The target was a Mor transcription activator domain-containing protein. Its binding site consisted of a loop bearing aromatic side chains and the largely charged helical surfaces beside it.

Target sequence: MDLKMSDLPPQFENIAMRVGIDITKVLFEEFGGTSVYFPTEKMIYKEARDRDIIEEFNGFNVKELASKYRMSESYVRAIIRKNK

Starting antibody Fv: VH: QVQLQQSGPRLVRPSQTLSLTCAISGDSISKPVRFWSWIRQSPSRGLEWLGRTRVTSKRRDDYAVSVKSRITVNPDTSRNQFTLQLNSVTPEDTALYYCAREEVLDDGVVIGFAYWGQGTLVTVSS VL: QSALTQPASVSGSPGQSITISCTGTSSDIGRYDYVSWYQQHPDKAPKVLLYEVSNRPSGVSSRFSGSKSGNTASLTISGLQAEDQADYHCSSVDSSYRRVFGGGTKLTVL

Predicted starting complex, target first:
């Protein structure tokens, strides 16, 4: 039996419209019956940004990184310290 | 304490590949903010930085222009070491070869090459 | 790409001050403050004396000082001692962020 959009609980209608019913089914298969915390989008992008900064750091480009990512040099250096 | 121990042959014939190994103790090559270099020294050219490798989620390497076409610096995370391969050597590649790690302070400031291997004098001749 | 130029040798007597120059270009020393100095005794690896022009790592004597003006960096050794007899190398970073070295200076303490 194929699952229809109308079969979904109301709180999943928006995500199913964006990604489709097939991907939404995978979410139920993986996490059904469990509780999953979703960090804010801001938090997820922060971690990706920090990883990219570490990947781009070459020993000599703290100023360029600070300008590119619109943060202080001190904050760039804190990210480098955290990942040493 | 960080120690760098070099190994490899001391005599290499022209046109062959020079290969040296630098074993690391007291540190991990896998750490993302670590820069692992090869530097050589000769009477005619003094100190010459050859290249470096860094292991992050992707491998990142930088090489000196003078050797870029012939050099590879390879990390080996399973053995905690890195290697130099220099292809097609000539007598002008005769030098004392060092491996070295740059020191990056906790605040991201680069001090320079604070840790050096013991050096390997490599002679390229027939 | 740029070679840094150092005098081949300098000499001084115990207690004197001497200065070793390191001249690059506007693309390395003139552009960046990533100037380092190394001391190398015979049969030993170089040791960092100064970084970022004038900063001393822990354990380096305050007799070693550094400065930079335009495209020239300088290492000054005050109160010369016999143990200062060594080779001295300057280093910078070129416009592609690659390390470059000077040719080295042999210091003789008379």
């Amino acid at each position: 039996m194929d699952l229809k959009m109308s079969d979904l609980p109301p709180q999943f209608e928006n995500i199913a419209m964006r990604v489709g019913i097939d991907i939404t089914k995978v979410l139920f298969e993986e996490f059904g019956g469990t509780s999953v915390y979703f960090p804010t989008e801001k938090m997820i992008y922060k971690e990706a940004r920090d990883r990219d900064i570490i990947e781009e750091f070459n020993g000599f480009n703290v100023k360029e990184l600070a300008s590119k990512y619109r943060m202080s040099e001190s904050y760039v250096r804190a990210i480098i310290r955290k990942n040493k | 304490q960080v120690q760098l121990q070099q190994s490899g042959p001391r005599l290499v014939r022209p046109s062959q590949t020079l290969s040296l190994t630098c074993a690391i103790s007291g540190d991990s090559i896998s750490k993302p903010v670590r820069f692992w270099s090869w530097i050589r020294q000769s009477p005619s050219r003094g100190l010459e930085w050859l290249g470096r490798t860094r292991v992050t989620s992707k491998r990142r390497d930088d090489y000196a222009v003078s050797v870029k076409s012939r050099i590879t610096v390879n990390p080996d995370t399973s053995r905690n070491q890195f290697t130099l391969q220099l292809n097609s050597v000539t007598p002008e590649d005769t030098a004392l070869y060092y491996c070295a790690r740059e020191e990056v302070l906790d605040d991201g400031v680069v001090i320079g090459f604070a840790y050096w291997g013991q050096g390997t004098l490599v002679t390229v001749s027939s | 790409q740029s070679a840094l130029t150092q005098p081949a040798s300098v000499s001084g007597s115990p207690g004197q001050s001497i200065t070793i120059s390191c001249t690059g270009t506007s693309s390395d020393i003139g552009r960046y403050d990533y100037v380092s100095w190394y001391q190398q005794h015979p049969d030993k690896a170089p040791k960092v004396l100064l970084y970022e022009v004038s900063n001393r790592p822990s354990g380096v004597s305050s007799r070693f000082s550094g400065s930079k003006s335009g495209n020239t960096a300088s290492l000054t050794i005050s109160g010369l001692q016999a143990e200062d007899q060594a080779d001295y190398h300057c280093s910078s970073v070129d416009s592609s962020y690659r390390r470059v070295f000077g040719g080295g200076t042999k210091l003789t303490v008379l």

Binder residues carry H: or L: for the heavy or light chain, target residues have no prefix, and numbering is sequential along each chain. All structures and binding effects described here were computed, with none measured.

At the start, H:Val33 lay against Ile54, Phe57, Ile80 and Lys84, while H:Phe35 covered the target loop from Phe57 to Gly59. H:Val110, L:Tyr34, L:Val93, L:Tyr97 and L:Arg99 surrounded Phe60. CDR-H2 made hydrogen bonds around Glu55 and Asn58, and CDR-H3 reached Arg77, Arg81 and Lys84.

## Round 1: two valines

H:Val33Ile with H:Val110Pro seemed to enhance predicted affinity, and this variant became the incumbent, the best design so far. In CDR-H1, isoleucine kept valine's partners, perhaps filling their mostly hydrophobic patch more fully. In CDR-H3, proline gave up Gly59 but held Phe60, and may have stiffened its own loop. Neither mutation could be credited separately.

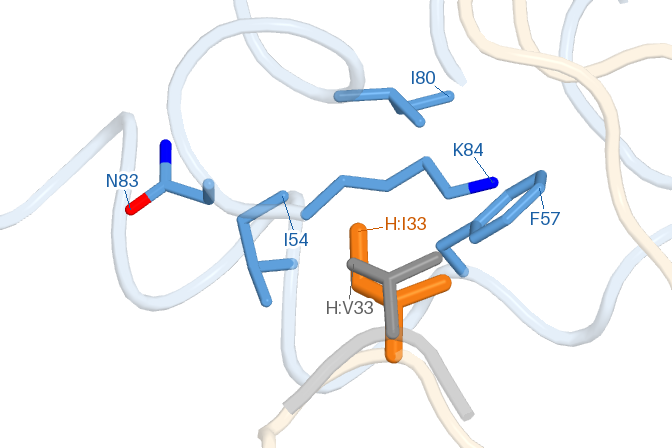
H:Val33Ile beside Ile54, Phe57, Ile80 and Lys84, with the old side chain gray, the new one orange and target residues blue. In every panel, a dashed line is a polar contact in that particular model; some don't hold up in repeat predictions, and the text doesn't count them.

## Round 2: a CDR-H3 glycine

Carrying H:Gly108Arg, the binder was severely impaired in predicted binding relative to the incumbent. The glycine had only grazed Phe57, Gly59, Arg77 and Ile80, and the variant could not be placed reliably on the target. A long, positive side chain probably had too little room there.

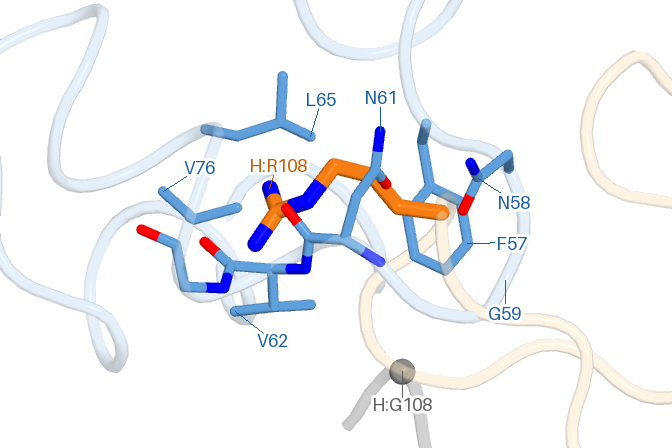
H:Gly108Arg overlaid on the earlier pose, near Phe57, Gly59, Val62 and Val76.

## Round 3: one more carbon

Against the target, H:Val104Ile made for an essentially unchanged binder in the prediction, and was not kept. Both versions of this CDR-H3 residue touched Phe57 and hydrogen-bonded to Lys84 through their own backbone, an interaction that needs no particular side chain.

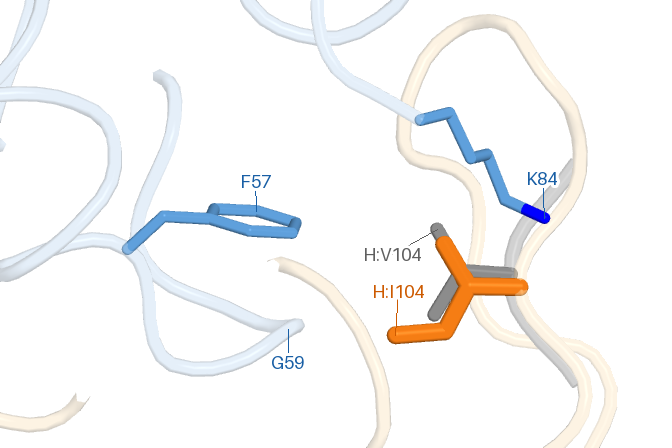
H:Val104Ile with Phe57, Gly59 and Lys84.

## Round 4: two isoleucines

Compared with the incumbent, H:Phe35Ile plus H:Glu102Ile was computed to be far worse. H:Phe35 had rested on Phe57 and Asn58, whereas H:Glu102 in CDR-H3 scarcely reached Phe60. Losing the broad aromatic face was a plausible cause, but the mutations came together and gave no trustworthy structure.

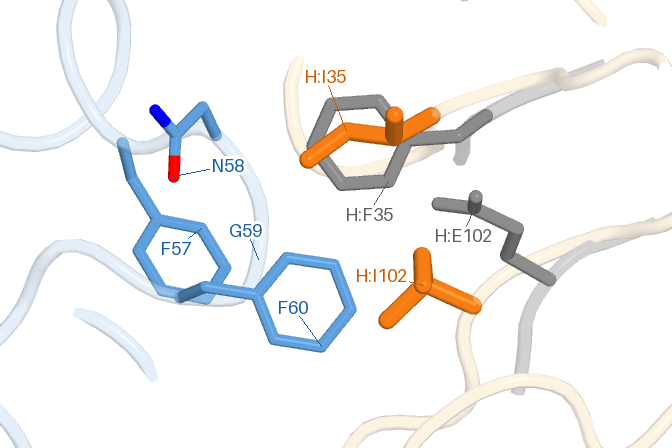
H:Phe35Ile and H:Glu102Ile beside the target loop from Phe57 to Phe60.

## Round 5: charges on both chains

H:Arg34Asp, H:Ser57Lys, L:Tyr97Met and L:Arg99Tyr together seemed to diminish predicted affinity sharply. Previously, H:Arg34 had brushed Lys84, H:Ser57 had hydrogen-bonded to Glu55, and L:Arg99 had leaned on Phe60. L:Tyr97 in CDR-L3 had spanned Asn58, Phe60, Asn61 and Glu64, donating a hydrogen bond to Glu64 that methionine cannot supply. The new arrangement was too uncertain to apportion the loss.

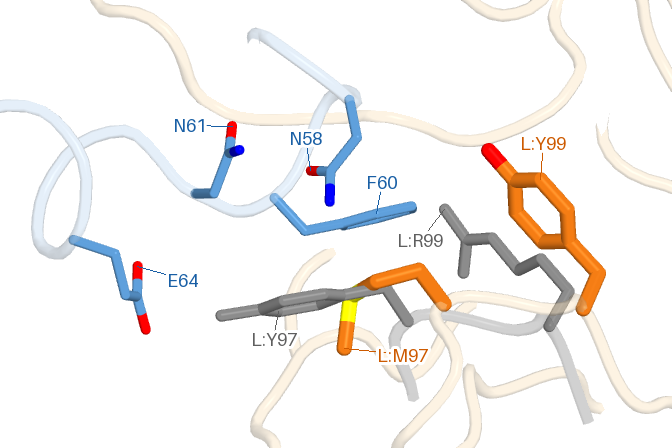
L:Tyr97Met and L:Arg99Tyr with Asn58, Phe60, Asn61 and Glu64.

## Round 6: around the CDR-H3 aspartates

Carrying H:Lys58Thr, H:Asp106Glu, H:Asp107Gly and H:Pro110Leu, the binder was predicted to be greatly impaired. H:Lys58 had been marginal, near Glu55, but the others had supplied a salt bridge to Lys84, a backbone hydrogen bond to Arg77 and packing against Phe60, respectively. No dependable complex emerged. Adding a glycine while removing a proline may have loosened CDR-H3.

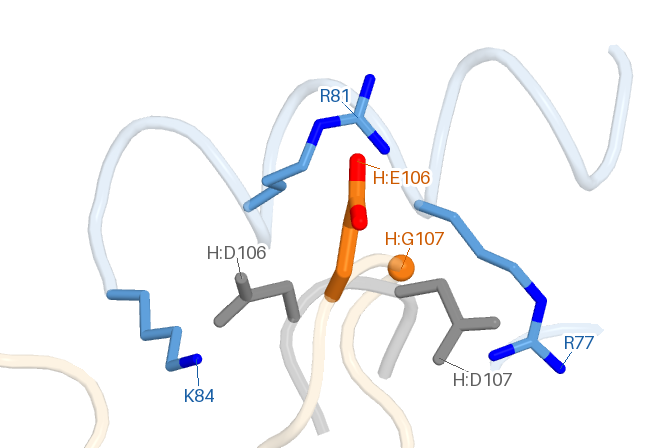
H:Asp106Glu and H:Asp107Gly with Arg77, Arg81 and Lys84.

## Round 7: polar substitutions

H:Arg52His, H:Thr56Asn, H:Asp106His and H:Gly108Asp made for a worse predicted binder. The histidines lost the hydrogen bond to the Asn58 backbone and the salt bridge to Lys84. H:Asp108 found no stable partner, and H:Asn56 stayed at the fringe of Glu55.

Elsewhere, H:Asp107 released Arg77. New contacts from H:Pro32 to Asn83, H:Leu105 to Ile80 and L:Arg99 to the Asn58 backbone apparently did not compensate.

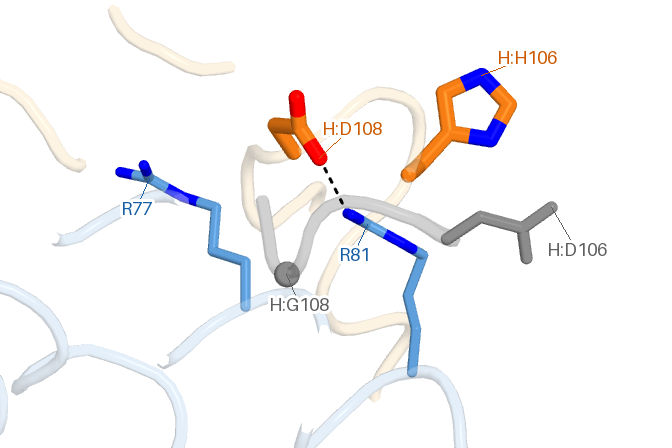
H:Asp106His and H:Gly108Asp near Arg77 and Arg81, with the old binder overlaid on the new pose.

## Round 8: a CDR-H2 threonine

Set against the incumbent, H:Thr56Gly was computed to be about equivalent, and was not adopted. Threonine and glycine alike only skimmed Glu55, suggesting that this side chain contributed little.

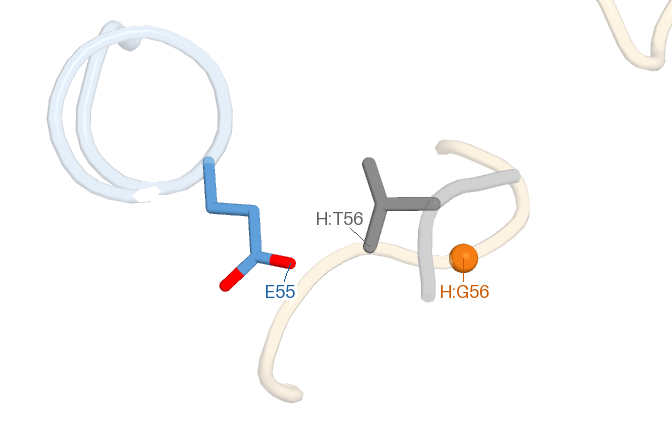
H:Thr56Gly beside Glu55.

## Round 9: side-chain branching

H:Ile33Leu with H:Pro110Thr seemed to diminish predicted affinity. Leucine, which branches farther from the backbone, retained Ile54, Phe57 and Lys84 but lost Ile80. Threonine stayed on Phe60 and even added a hydrogen bond to the Gly59 backbone. Poorer hydrophobic fit or a more flexible CDR-H3 may have outweighed that bond.

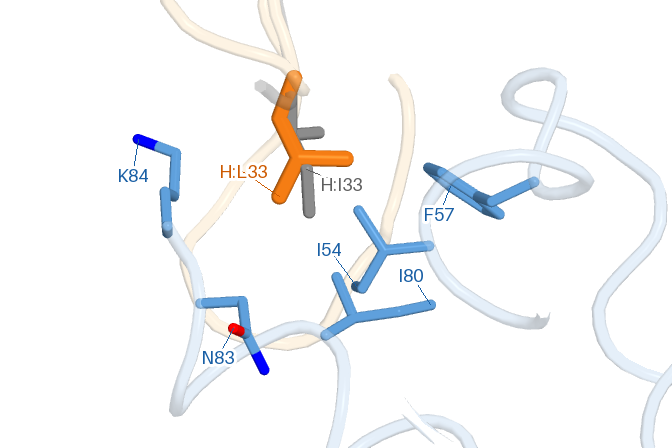
H:Ile33Leu among Ile54, Phe57, Ile80, Asn83 and Lys84.

## Round 10: all three heavy-chain loops

Carrying H:Phe35His, H:Lys58Pro, H:Gly108Tyr and H:Pro110Thr, the binder fell far below the incumbent in predicted binding. Its contacts could not be assigned with confidence. A polar ring replaced the phenyl that had met Phe57 and Asn58, a bulky residue replaced H:Gly108, and both proline changes altered backbone freedom. Any of these could have mattered.

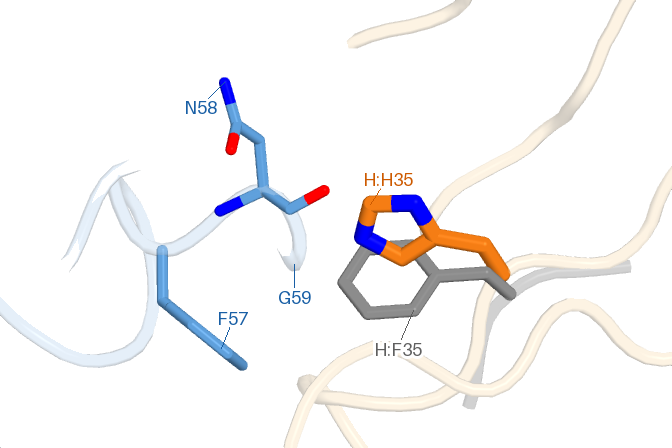
H:Phe35His overlaid on the earlier pose, beside Phe57, Asn58 and Gly59.

## Round 11: neighbours of Phe60

Against the target, H:Pro110Tyr with L:Tyr34Ile made for a worse modelled binder. Both positions still touched Phe60, although isoleucine in CDR-L1 lacked tyrosine's hydrogen bond to the Phe60 backbone. Mere contact seemed insufficient: the compact proline, the flat light-chain ring or both may have fitted better.

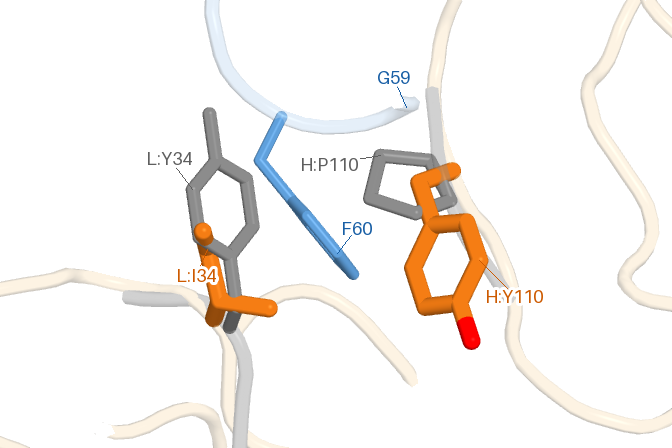
H:Pro110Tyr and L:Tyr34Ile with Gly59 and Phe60.

## Round 12: two mutations per chain

Relative to the incumbent, the combination of H:Thr56Gly, H:Val104Ile, L:Tyr34Phe and L:Pro57Val was predicted to bind better, and all four were carried forward. The heavy-chain mutations, each neutral alone, kept their contacts. L:Phe34 held a ring against Phe60 without the hydrogen bond, so that bond appeared dispensable. Neither L:Pro57 nor L:Val57, in CDR-L2, steadily touched the target.

Elsewhere, H:Phe35 slipped off Phe57, H:Arg54 left Glu55, and H:Arg34 approached the similarly charged Lys84. These contacts did not explain the gain.

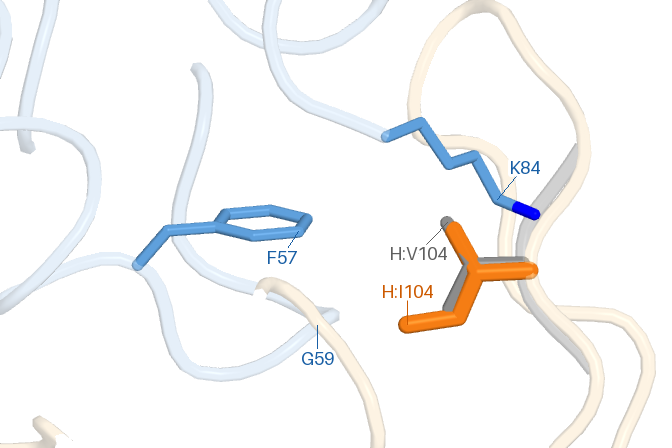
H:Val104Ile beside Phe57, Gly59 and Lys84.

## Round 13: a CDR-H2 arginine

H:Arg54Phe seemed to enhance predicted affinity, giving a new incumbent. Arginine's hydrogen bonds to the backbone of Ile54 and Phe57 gave way to phenylalanine packing against Asn58. Meanwhile, H:Pro32 met Ile54, and H:Phe35 gained Phe57 and Gly59. Burying a charge is costly, and a neutral ring may have let neighbouring CDR-H1 settle closer.

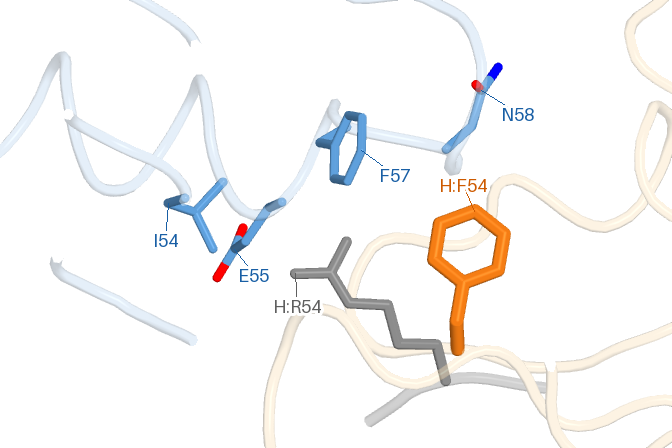
H:Arg54Phe with the target's Ile54, Glu55, Phe57 and Asn58.

## Round 14: a CDR-H1 proline

Carrying H:Pro32Gly, the binder was heavily impaired in computed binding. Proline had sat against Ile54, while glycine merely brushed Asn83 and Lys84. H:Phe35 lost Phe57 and Gly59, and H:Phe54 lost Asn58, although H:Ser57 and H:Arg60 gained hydrogen bonds around Glu55. The proline probably held CDR-H1 in a shape that supported the nearby aromatic packing.

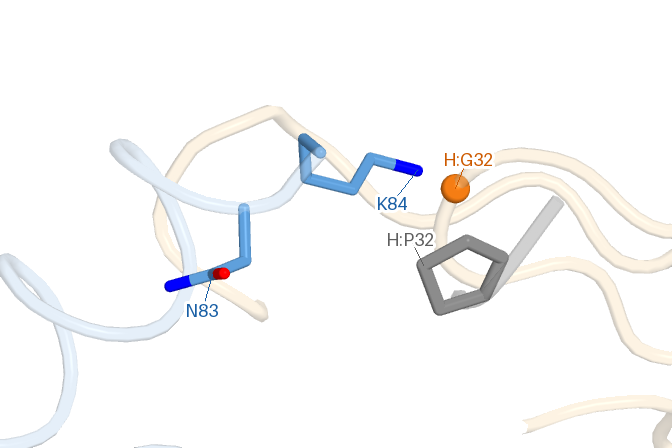
H:Pro32Gly near Asn83 and Lys84, with the old binder overlaid on the new pose.

## Round 15: one smaller, one larger

H:Phe54Val with L:Val93Tyr made for a much worse predicted binder. The original residues had contacted Asn58 and Phe60, respectively, and the variant had no convincing placement. Valine may have been too short to reach Asn58, or tyrosine in CDR-L3 too large for the space beside Phe60.

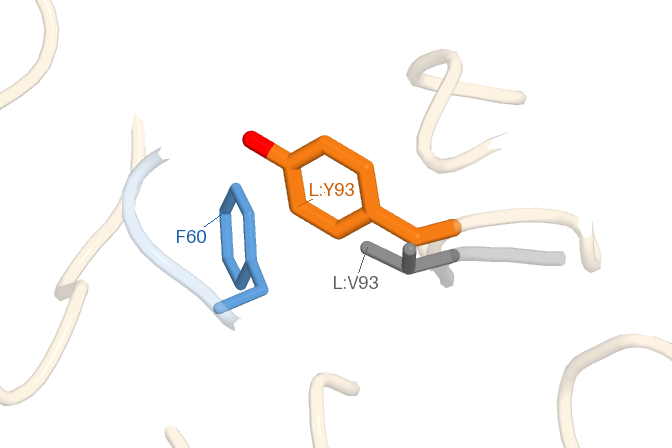
L:Val93Tyr beside Phe60.

## Round 16: a ring and an acid

Compared with the incumbent, H:Phe35Ile plus H:Asp107Glu was computed to be worse. Isoleucine left Phe57 and only grazed Asn58 and Gly59. H:Pro32 also lost Ile54, and H:Arg52 lost its bond to Asn58. The longer glutamate kept the backbone hydrogen bond to Arg77 and added a salt bridge to Arg81, while other residues gained hydrogen bonds to Glu55 and Arg77. These polar gains apparently could not offset the losses.

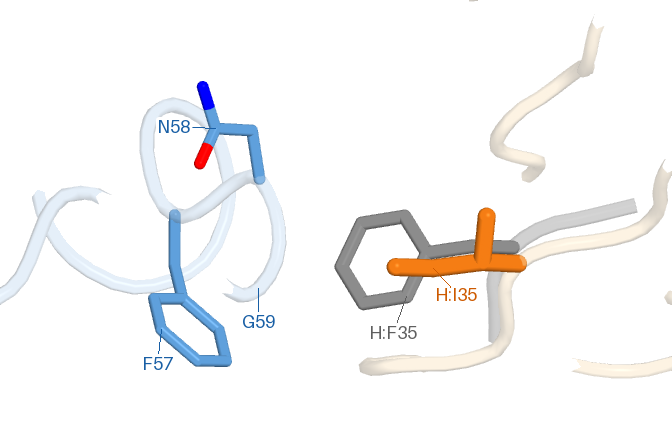
H:Phe35Ile with Phe57, Asn58 and Gly59.

## What the predictions favored

The best design came from round 13. It carried H:Val33Ile, H:Arg54Phe, H:Thr56Gly, H:Val104Ile, H:Val110Pro, L:Tyr34Phe and L:Pro57Val. It was predicted to bind far better than the starting design, with moderate confidence in its modelled interface.

Final sequence: VH: QVQLQQSGPRLVRPSQTLSLTCAISGDSISKPIRFWSWIRQSPSRGLEWLGRTFVGSKRRDDYAVSVKSRITVNPDTSRNQFTLQLNSVTPEDTALYYCAREEILDDGVPIGFAYWGQGTLVTVSS VL: QSALTQPASVSGSPGQSITISCTGTSSDIGRYDFVSWYQQHPDKAPKVLLYEVSNRVSGVSSRFSGSKSGNTASLTISGLQAEDQADYHCSSVDSSYRRVFGGGTKLTVL

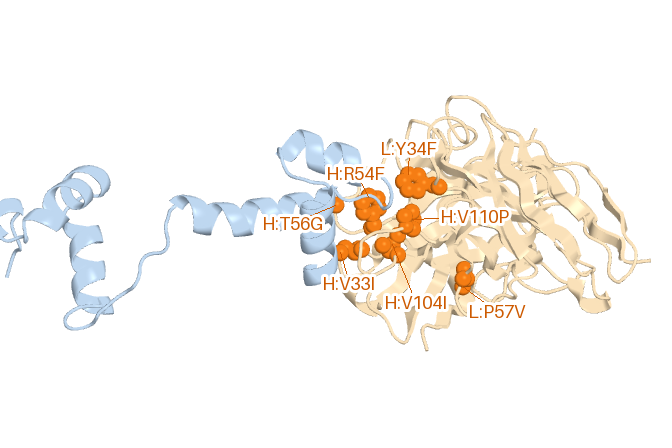
The whole final complex, with the target pale blue, the binder pale orange and side chains that differ from the start as orange spheres.

The predictions favored close, largely nonpolar packing around the target loop. On the Phe57 side, this meant a rigid H:Pro32, an H:Ile33 that reached Ile80, and aromatic rings at H:Phe35 and H:Phe54. Around Phe60, it meant compact H:Pro110 and L:Val93, aromatic L:Phe34 and L:Tyr97, and the long side chain of L:Arg99. The favored design also kept polar links from H:Arg52 to Asn58, L:Tyr97 to Glu64, acidic H:Asp106 to Lys84, and the CDR-H3 backbone to Arg77, Arg81 and Lys84.

Single mutations directly supported H:Pro32, H:Phe54 and H:Gly108, while the other preferences rested on contacts and combined changes. The predictions argued against adding bulk at H:Gly108, loosening the loops at H:Pro32 or H:Pro110, and trading well-fitted rings for extra hydrogen bonds or salt bridges.